# Side-chain changes in a minibinder for an ECF sigma factor

The target was an RNA polymerase sigma-70 factor of the ECF subfamily.

Target sequence: MDDSQLVLQFKAGNEAAYKALFDRFNKRLLYVAEGIVYDRNLAEDIVQEVFWKLWDRRVHFNEVQSIRAFLYLSVKNACRNHYKHEKVIEKYRARQGEPIEDDVVLSKIIEAEVMESLYHAIEKLPTGCREVVHLRYFEGMSIQEVAEQLNISVNTVKTQKMRALRSLRLQLRTLSVGMALLIELLLMVK

Starting binder sequence: MSKSKKNRKKPSKKDLKKIIKILKKISKNKKDKKDSSTIKELKDLFTLIAILEQMPPEEAIKILKTAVEIAQPRYLKLLKIIYIIFRILYEP

Modelled complex:
């Protein structure tokens, strides 16, 4: 389903489109919220509240990029509001001024987007390819070490690596364009 | 498309100066509000990445490895992910 059709169905009140938007953004929003409030259960509550607000305002969205920007802005605002209530109840603050800066939230958003792009691309790989990528690039093993770890030939490792890199290279080439658009939108929002 | 996209050239003296300047910034503690805006830091990282994409992959990957080794903690998560992505995209 392309993004234009997804947004059109979402505006019309289609619950399957709403679920598709939730499935697309939930992990990224949770990463950002948890990185700010340091509480998994609270972060989950924040993300649920943010999606409820998205549904309530669904008729105002014409593009997936506007939905993405709204979701991240709403997470920021919800985290900030919750942090204010927690700190007002407590007698003392660690610092004077606001504890959540826009720059810190932007950094978490960029981390979430880059991580999601990489892990999403890896998730599409067949299991054998995925194992080779993990050992080679995340664990830093040589081709020989990967072959020994997986109990397969060096030629099999090379074949699995080549398949994996072909897929990953196609999927990761658009990362910087998507990041630039997101940064531009967030910098334009006050 | 018949033209090679892997025909990269050594960085200019100007590009090397920019790389060194950025590496110095990412290794420093955030003591000065004027010098340590997160937006400026992100722009510096994107500038570094843009220069590295124009370089021979072996040199670019070495510089990224150095960046990961010397960077302050606030940069490490993003730099490590970028390092992995660069190796995936550009290693043979």
């Amino acid at each position: 389903m392309d993004d234009s059709q997804l947004v059109l169905q979402f505006k019309a009140g289609n619950e399957a489109a709403y679920k598709a938007l939730f499935d697309r953004f939930n992990k990224r929003l949770l990463y950002v919220a948890e990185g700010i409030v340091y509480d998994r259960n609270l972060a989950e509550d924040i993300v649920q509240e943010v999606f409820w607000k998205l549904w309530d305002r669904r008729v105002h969205f014409n593009e997936v990029q506007s939905i993405r920007a709204f979701l991240y802005l709403s997470v920021k605002n919800a985290c900030r509001n919750h942090y204010k209530h927690e700190k007002v109840i407590e007698k003392y603050r660690a610092r004077q001024g606001e504890p959540i800066e826009d720059d810190v939230v932007l950094s978490k958003i960029i981390e979430a987007e880059v991580m999601e792009s990489l892990y999403h691309a890896i998730e599409k790989l067949p299991t054998g390819c995925r194992e080779v990528v993990h050992l080679r690039y995340f664990e830093g093993m040589s081709i020989q070490e990967v072959a020994e770890q997986l109990n397969i030939s060096v030629n099999t490792v090379k074949t699995q690596k080549m398949r994996a890199l072909r897929s990953l290279r196609l999927q990761l080439r658009t990362l910087s364009v998507g990041m630039a658009l997101l940064i531009e939108l967030l910098l334009m929002v006050k | 498309m018949s033209k090679s996209k892997k025909n990269r050239k050594k960085p200019s003296k100007k590009d090397l100066k920019k790389i060194i300047k950025i590496l110095k910034k990412i290794s420093k503690n955030k003591k000065d509000k004027k010098d340590s805006s997160t937006i400026k830091e992100l722009k510096d990282l994107f500038t570094l990445i843009a220069i590295l994409e124009q370089m021979p992959p072996e040199e670019a990957i070495k510089i990224l490895k150095t960046a990961v080794e010397i960077a302050q903690p606030r940069y490490l998560k993003l730099l490590k992910i970028i390092y992995i992505i660069f190796r995936i995209l550009y290693e043979p």

All structures, and the effect of every change, were computed predictions rather than measurements.

## Arg87→Gln and Glu91→Asp

With Arg87→Gln and Glu91→Asp together, the predicted binding outlook was neutral. Binder Gln87, in helix 5, still lay against target Tyr137 but lacked the arginine's hydrogen bond to its backbone and the positive charge near target Arg136. In the following loop, Asp91 kept a backbone hydrogen bond to target Arg169, adding salt bridges to target Arg136 and Lys161 and a hydrogen bond to Tyr137. Gains and losses may have cancelled. The starting design remained the parent, the best so far and the basis for the next mutant.

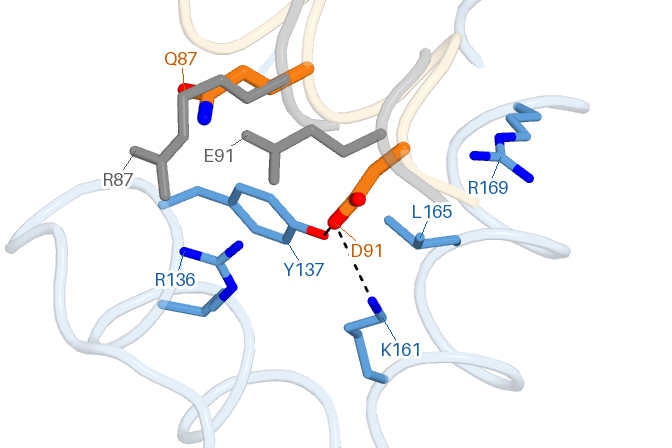
Arg87→Gln and Glu91→Asp, with old side chains in gray, new ones in orange, and target Arg136, Tyr137, Lys161, Leu165 and Arg169 in blue. Each close-up shows one of several predicted models, with close polar atoms joined by dashes; the discussion ignores those that don't recur across predictions.

## Leu89→Tyr

When Leu89→Tyr was made, predicted recognition of the target deteriorated sharply. In the parent's helix 5, Leu89 rested against target Arg169 and hydrogen-bonded to it through the backbone. The mutant could not be placed reliably on the target and was discarded; the larger ring may not have fitted.

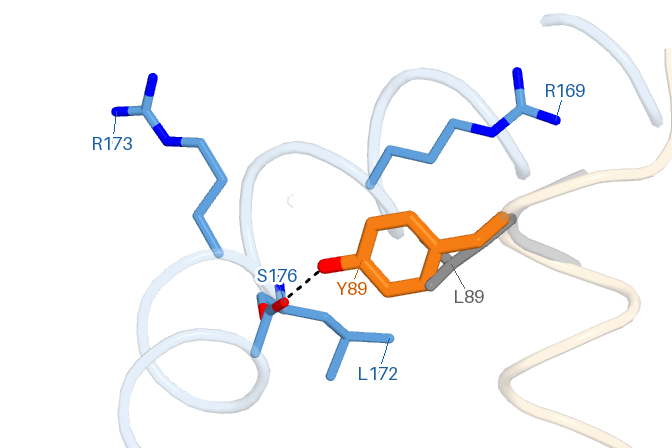
Leu89→Tyr beside target Arg169, Leu172, Arg173 and Ser176.

## Ser36→Tyr and Ile39→Lys

The mutant carrying Ser36→Tyr and Ile39→Lys was predicted to associate more readily than the parent. Binder Ser36, in a loop, had no stable partner, whereas tyrosine lay against target Asp103 and Val104. In helix 3, Ile39 had touched target Asp103 and Leu187; Lys39 kept Leu187, reached target Leu106 and made a backbone hydrogen bond to Asp103. Both changes passed into the new parent, although this comparison could not separate their effects.

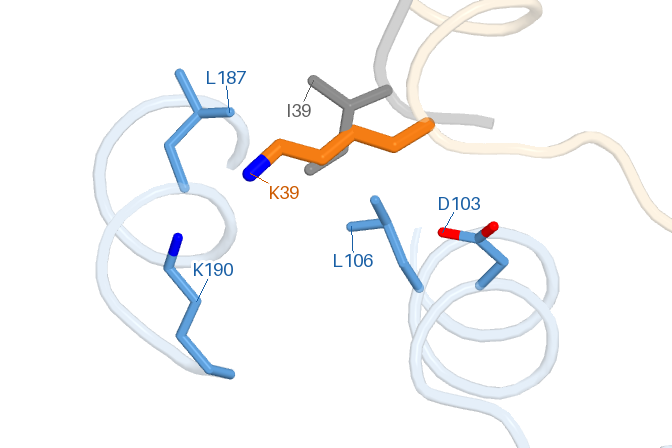
Ile39→Lys with target Asp103, Leu106, Leu187 and Lys190.

## Tyr36→Asn

For Tyr36→Asn, the computed binding outlook was negative. Asparagine lost the ring's contacts with target Asp103 and Val104 and found no lasting replacement. Elsewhere, binder Lys39 settled against Asp103, while binder Lys77 and Pro92 lost contacts with target Glu111 and Lys161, respectively. Tyr36 was retained, its broad surface apparently supplying something a small amide could not.

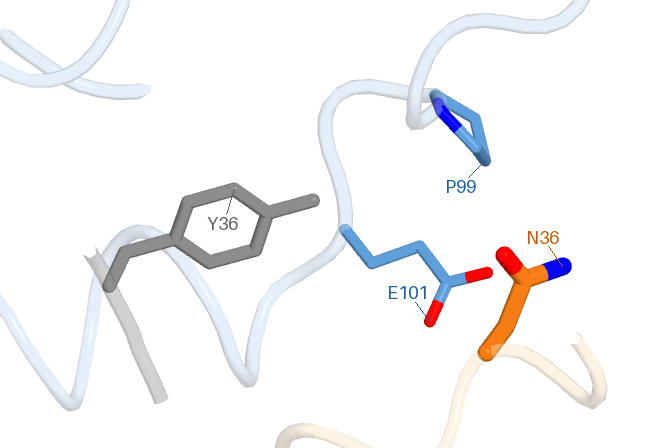
Tyr36→Asn near target Pro99 and Glu101, with the old binder superimposed on the new pose.

## Glu91→Gln

With Glu91→Gln, modelled recognition deteriorated greatly. In this parent, binder Glu91 formed a salt bridge with target Arg136. Glutamine, similar in size but uncharged, lost it while keeping the backbone hydrogen bond to target Arg169. Binder Thr38 also gained a backbone hydrogen bond to target Asp103, and binder Lys77 left target Glu111. The lost charge was the likeliest cause, consistent with the earlier tolerance of aspartate in a double mutant. Glu91 stayed.

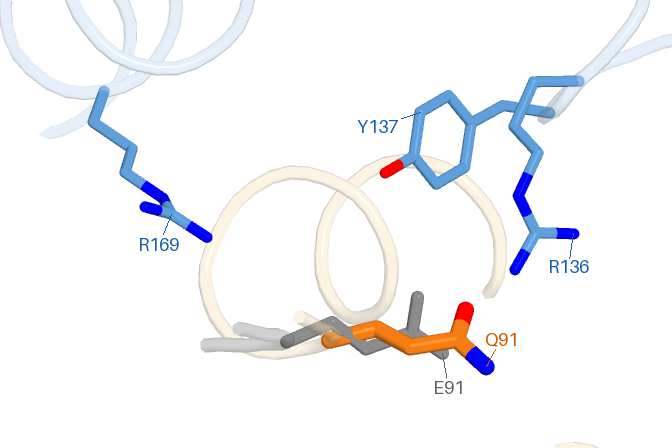
Glu91→Gln with target Arg136, Tyr137 and Arg169.

## Leu78→Lys and Ile84→Phe

The mutant combining Leu78→Lys and Ile84→Phe was expected to associate far less readily than the parent. In helix 5, binder Leu78 had met target Ile110, and binder Ile84 had met target Tyr137 and Phe138. No dependable arrangement emerged for the mutant. A charge against a nonpolar surface, an oversized ring, or both could have been responsible, and neither change was kept.

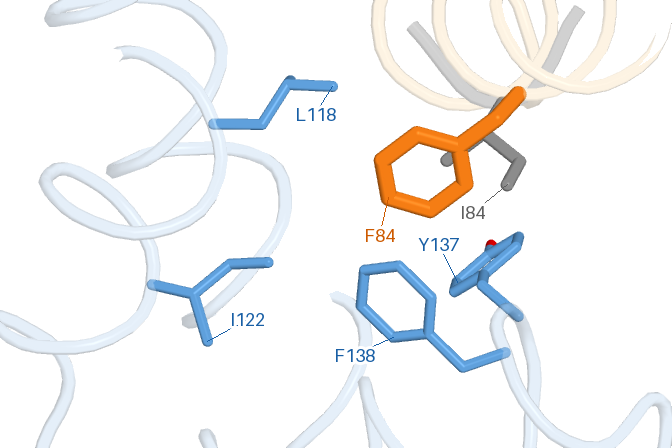
Ile84→Phe among target Leu118, Ile122, Tyr137 and Phe138.

## Ile81→His

The predicted binding outlook for Ile81→His was positive. In helix 5, binder Ile81 had touched target Val114 and Met115. Histidine kept Met115 and exchanged Val114 for target Tyr119, with which it made both close contact and a hydrogen bond; binder Ile84 also reached target Leu118. A polar ring plausibly suited a site offering a hydroxyl beside nonpolar surface. This mutant became the parent.

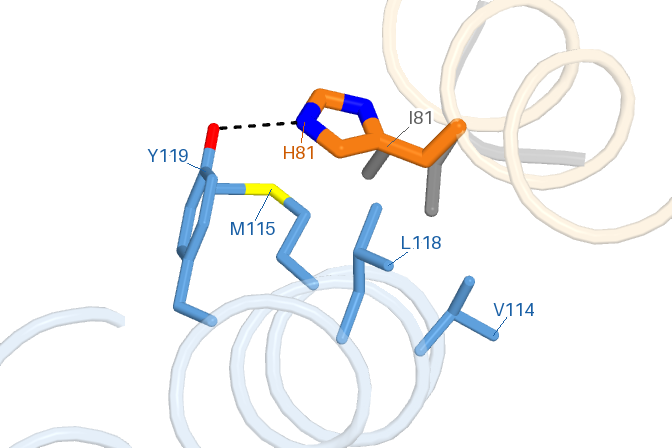
Ile81→His with target Val114, Met115, Leu118 and Tyr119.

## Ser37→Met

Once Ser37→Met was made, computed recognition improved. This binder loop position kept its backbone hydrogen bond to target Ser107, and the longer side chain now lay against target Glu111. The benefit probably came from covering more surface without disturbing that bond. Met37 was carried forward.

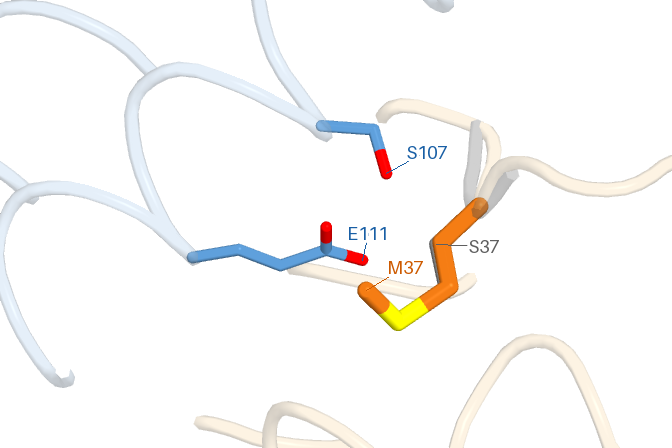
Ser37→Met beside target Ser107 and Glu111.

## Ser2→Asn

The Ser2→Asn mutant was predicted to associate about as readily as the parent. Near the binder's N-terminus, Ser2 had only grazed target Arg173, and asparagine held no persistent contact, so little seemed to be at stake. Binder Phe46 picked up target Met179 without evident benefit. The parent was unchanged.

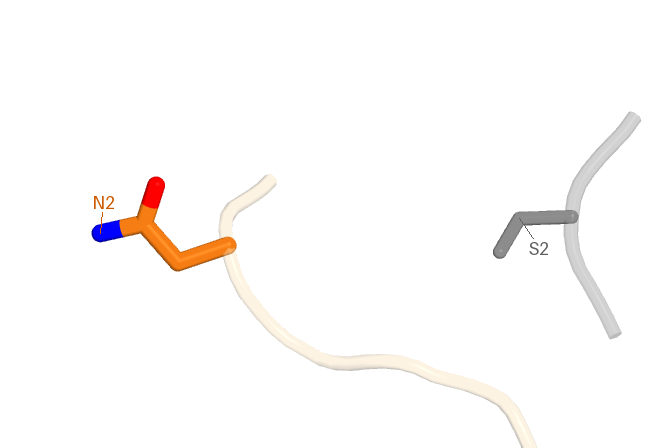
Ser2→Asn, with the old binder superimposed on the new pose and no target residue close enough to draw.

## Asp35→Trp

For Asp35→Trp, the modelled binding outlook was neutral. The binder loop traded a hydrogen bond to target Tyr38 for nonpolar contact with target Val104. Binder Phe46 also reached target Met179, and binder Pro92 made a backbone hydrogen bond to target Lys161. The exchange may have been roughly even, and Asp35 stayed.

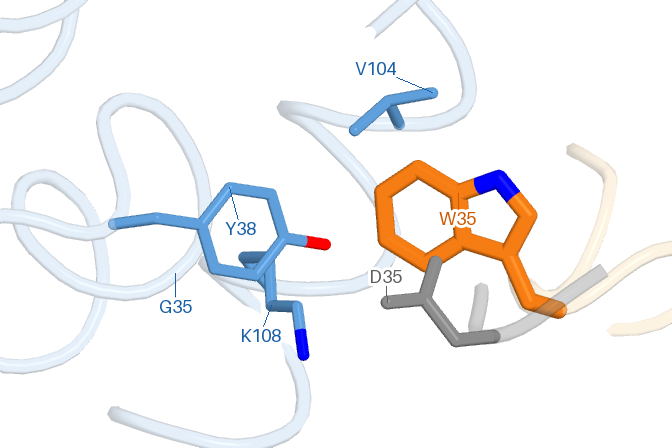
Asp35→Trp with target Gly35, Tyr38, Val104 and Lys108.

## Lys77→Ile

After Lys77→Ile, predicted recognition continued essentially unaltered. Either side chain at this helix 5 position touched target Met115, and isoleucine also met target Glu111. The hydrocarbon part of lysine perhaps served as well as a fully nonpolar residue. The change was not adopted.

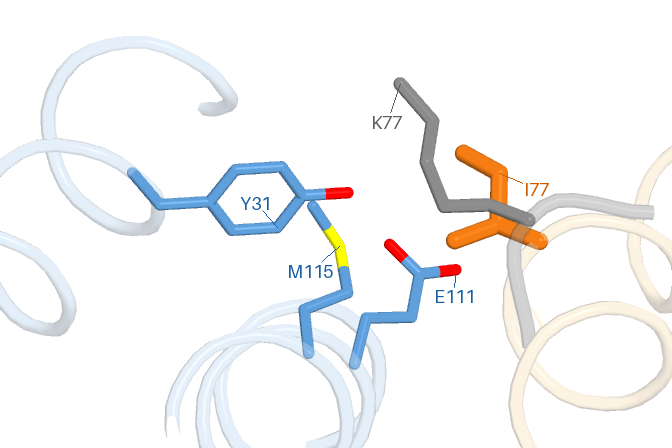
Lys77→Ile with target Tyr31, Glu111 and Met115.

## Phe46→Tyr

The Phe46→Tyr mutant was expected to associate about as readily as the parent. In helix 3, binder phenylalanine lay against target Ile110 and Ile183, whereas tyrosine met target Ala180 instead. Each ring found a nonpolar partner, which may explain the tolerance. The parent kept Phe46.

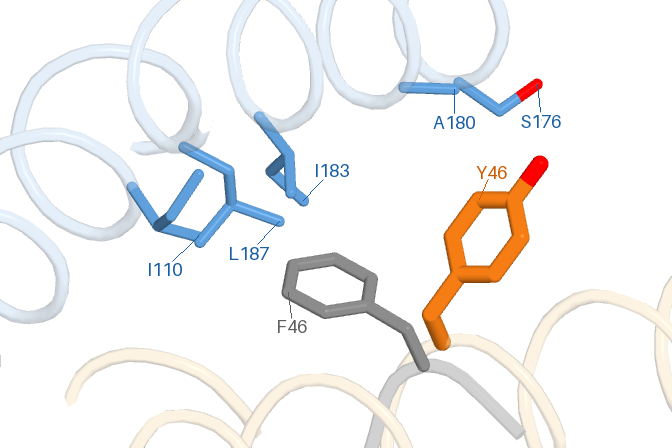
Phe46→Tyr among target Ile110, Ser176, Ala180, Ile183 and Leu187.

## Ile88→Val

The computed binding outlook for Ile88→Val was neutral. Though a carbon smaller, valine preserved this helix 5 position's contacts with target Tyr137, Leu165 and Leu168 and its backbone hydrogen bond to target Arg169. The extra carbon seemed dispensable, but with no gain the parent retained Ile88.

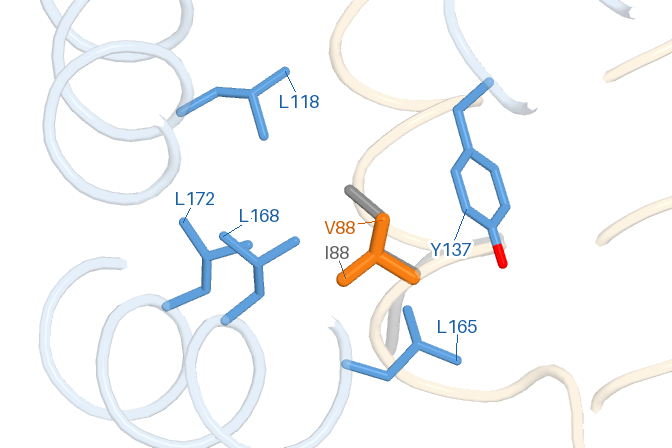
Ile88→Val among target Leu118, Tyr137, Leu165, Leu168 and Leu172.

## Lys5→His

When Lys5→His was made, modelled recognition stayed much the same. In helix 1, binder Lys5 had placed a positive charge near target Arg173. Histidine made no stable contact, while binder Ile88 reached target Leu172. Any repulsion relieved was presumably weak, and the change was dropped.

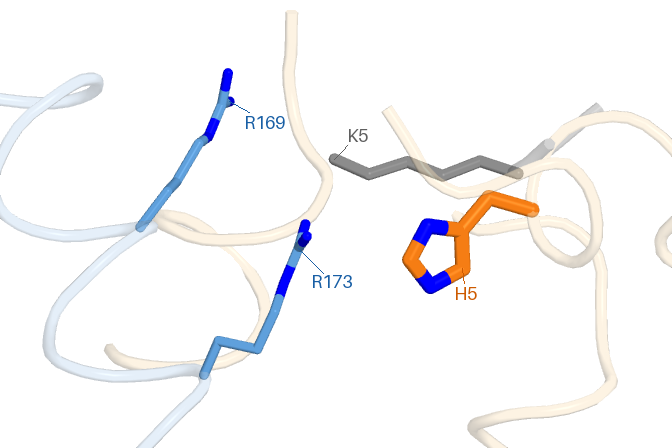
Lys5→His near target Arg169 and Arg173.

## Pro56→Leu

The Pro56→Leu mutant was predicted to associate about as readily as the parent. Neither residue at this binder loop position engaged the target consistently, which probably accounted for the result. The parent stood.

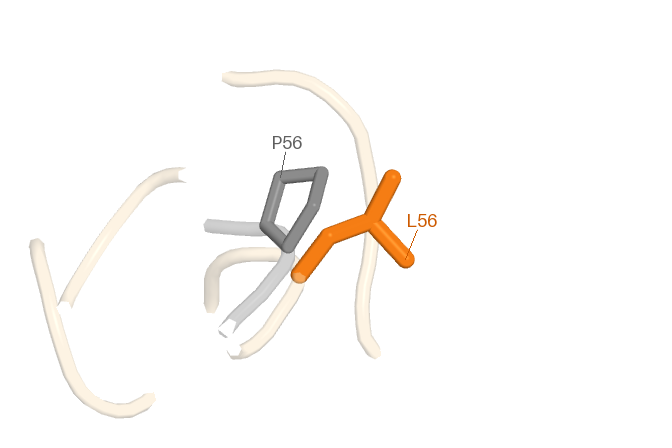
Pro56→Leu, with no target residue near enough to draw.

## What the predictions favored

The best design carried Ser36→Tyr, Ser37→Met, Ile39→Lys and Ile81→His. Its interface was modelled with confidence, and its predicted binding was far better than that of the starting design.

Final binder sequence: MSKSKKNRKKPSKKDLKKIIKILKKISKNKKDKKDYMTKKELKDLFTLIAILEQMPPEEAIKILKTAVEIAQPRYLKLLKHIYIIFRILYEP

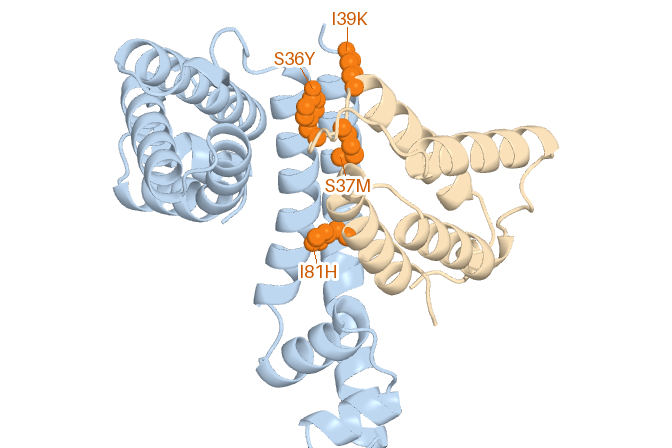
The whole final complex, with the target in pale blue, the binder in pale orange and side chains that differ from the start as orange spheres.

Binder helix 5 carried much of the modelled interface. Its aliphatic Leu78, Ile84, Ile85, Ile88 and Leu89 covered a largely nonpolar target surface that included Ile110, Leu118, Tyr137, Leu165 and Leu172. The predictions favored a hydrogen-bonding histidine at binder position 81, facing target Tyr119, and an acidic side chain at position 91, facing target Arg136.

In the binder loop before helix 3, they favored the larger Tyr36 and Met37 over small polar residues, against target Asp103, Val104 and Glu111. Binder Lys39, Leu42 and Phe46 extended this patch over target Leu106, Ile110, Ile183 and Leu187, although Lys39 was never tested alone. The substitutions tried at binder positions 2, 5, 35, 46, 56, 77 and 88 made little difference.

The predictions argued against asparagine at binder position 36 and, more strongly, against tyrosine at 89, an uncharged amide at 91, and the pairing of lysine at 78 with phenylalanine at 84.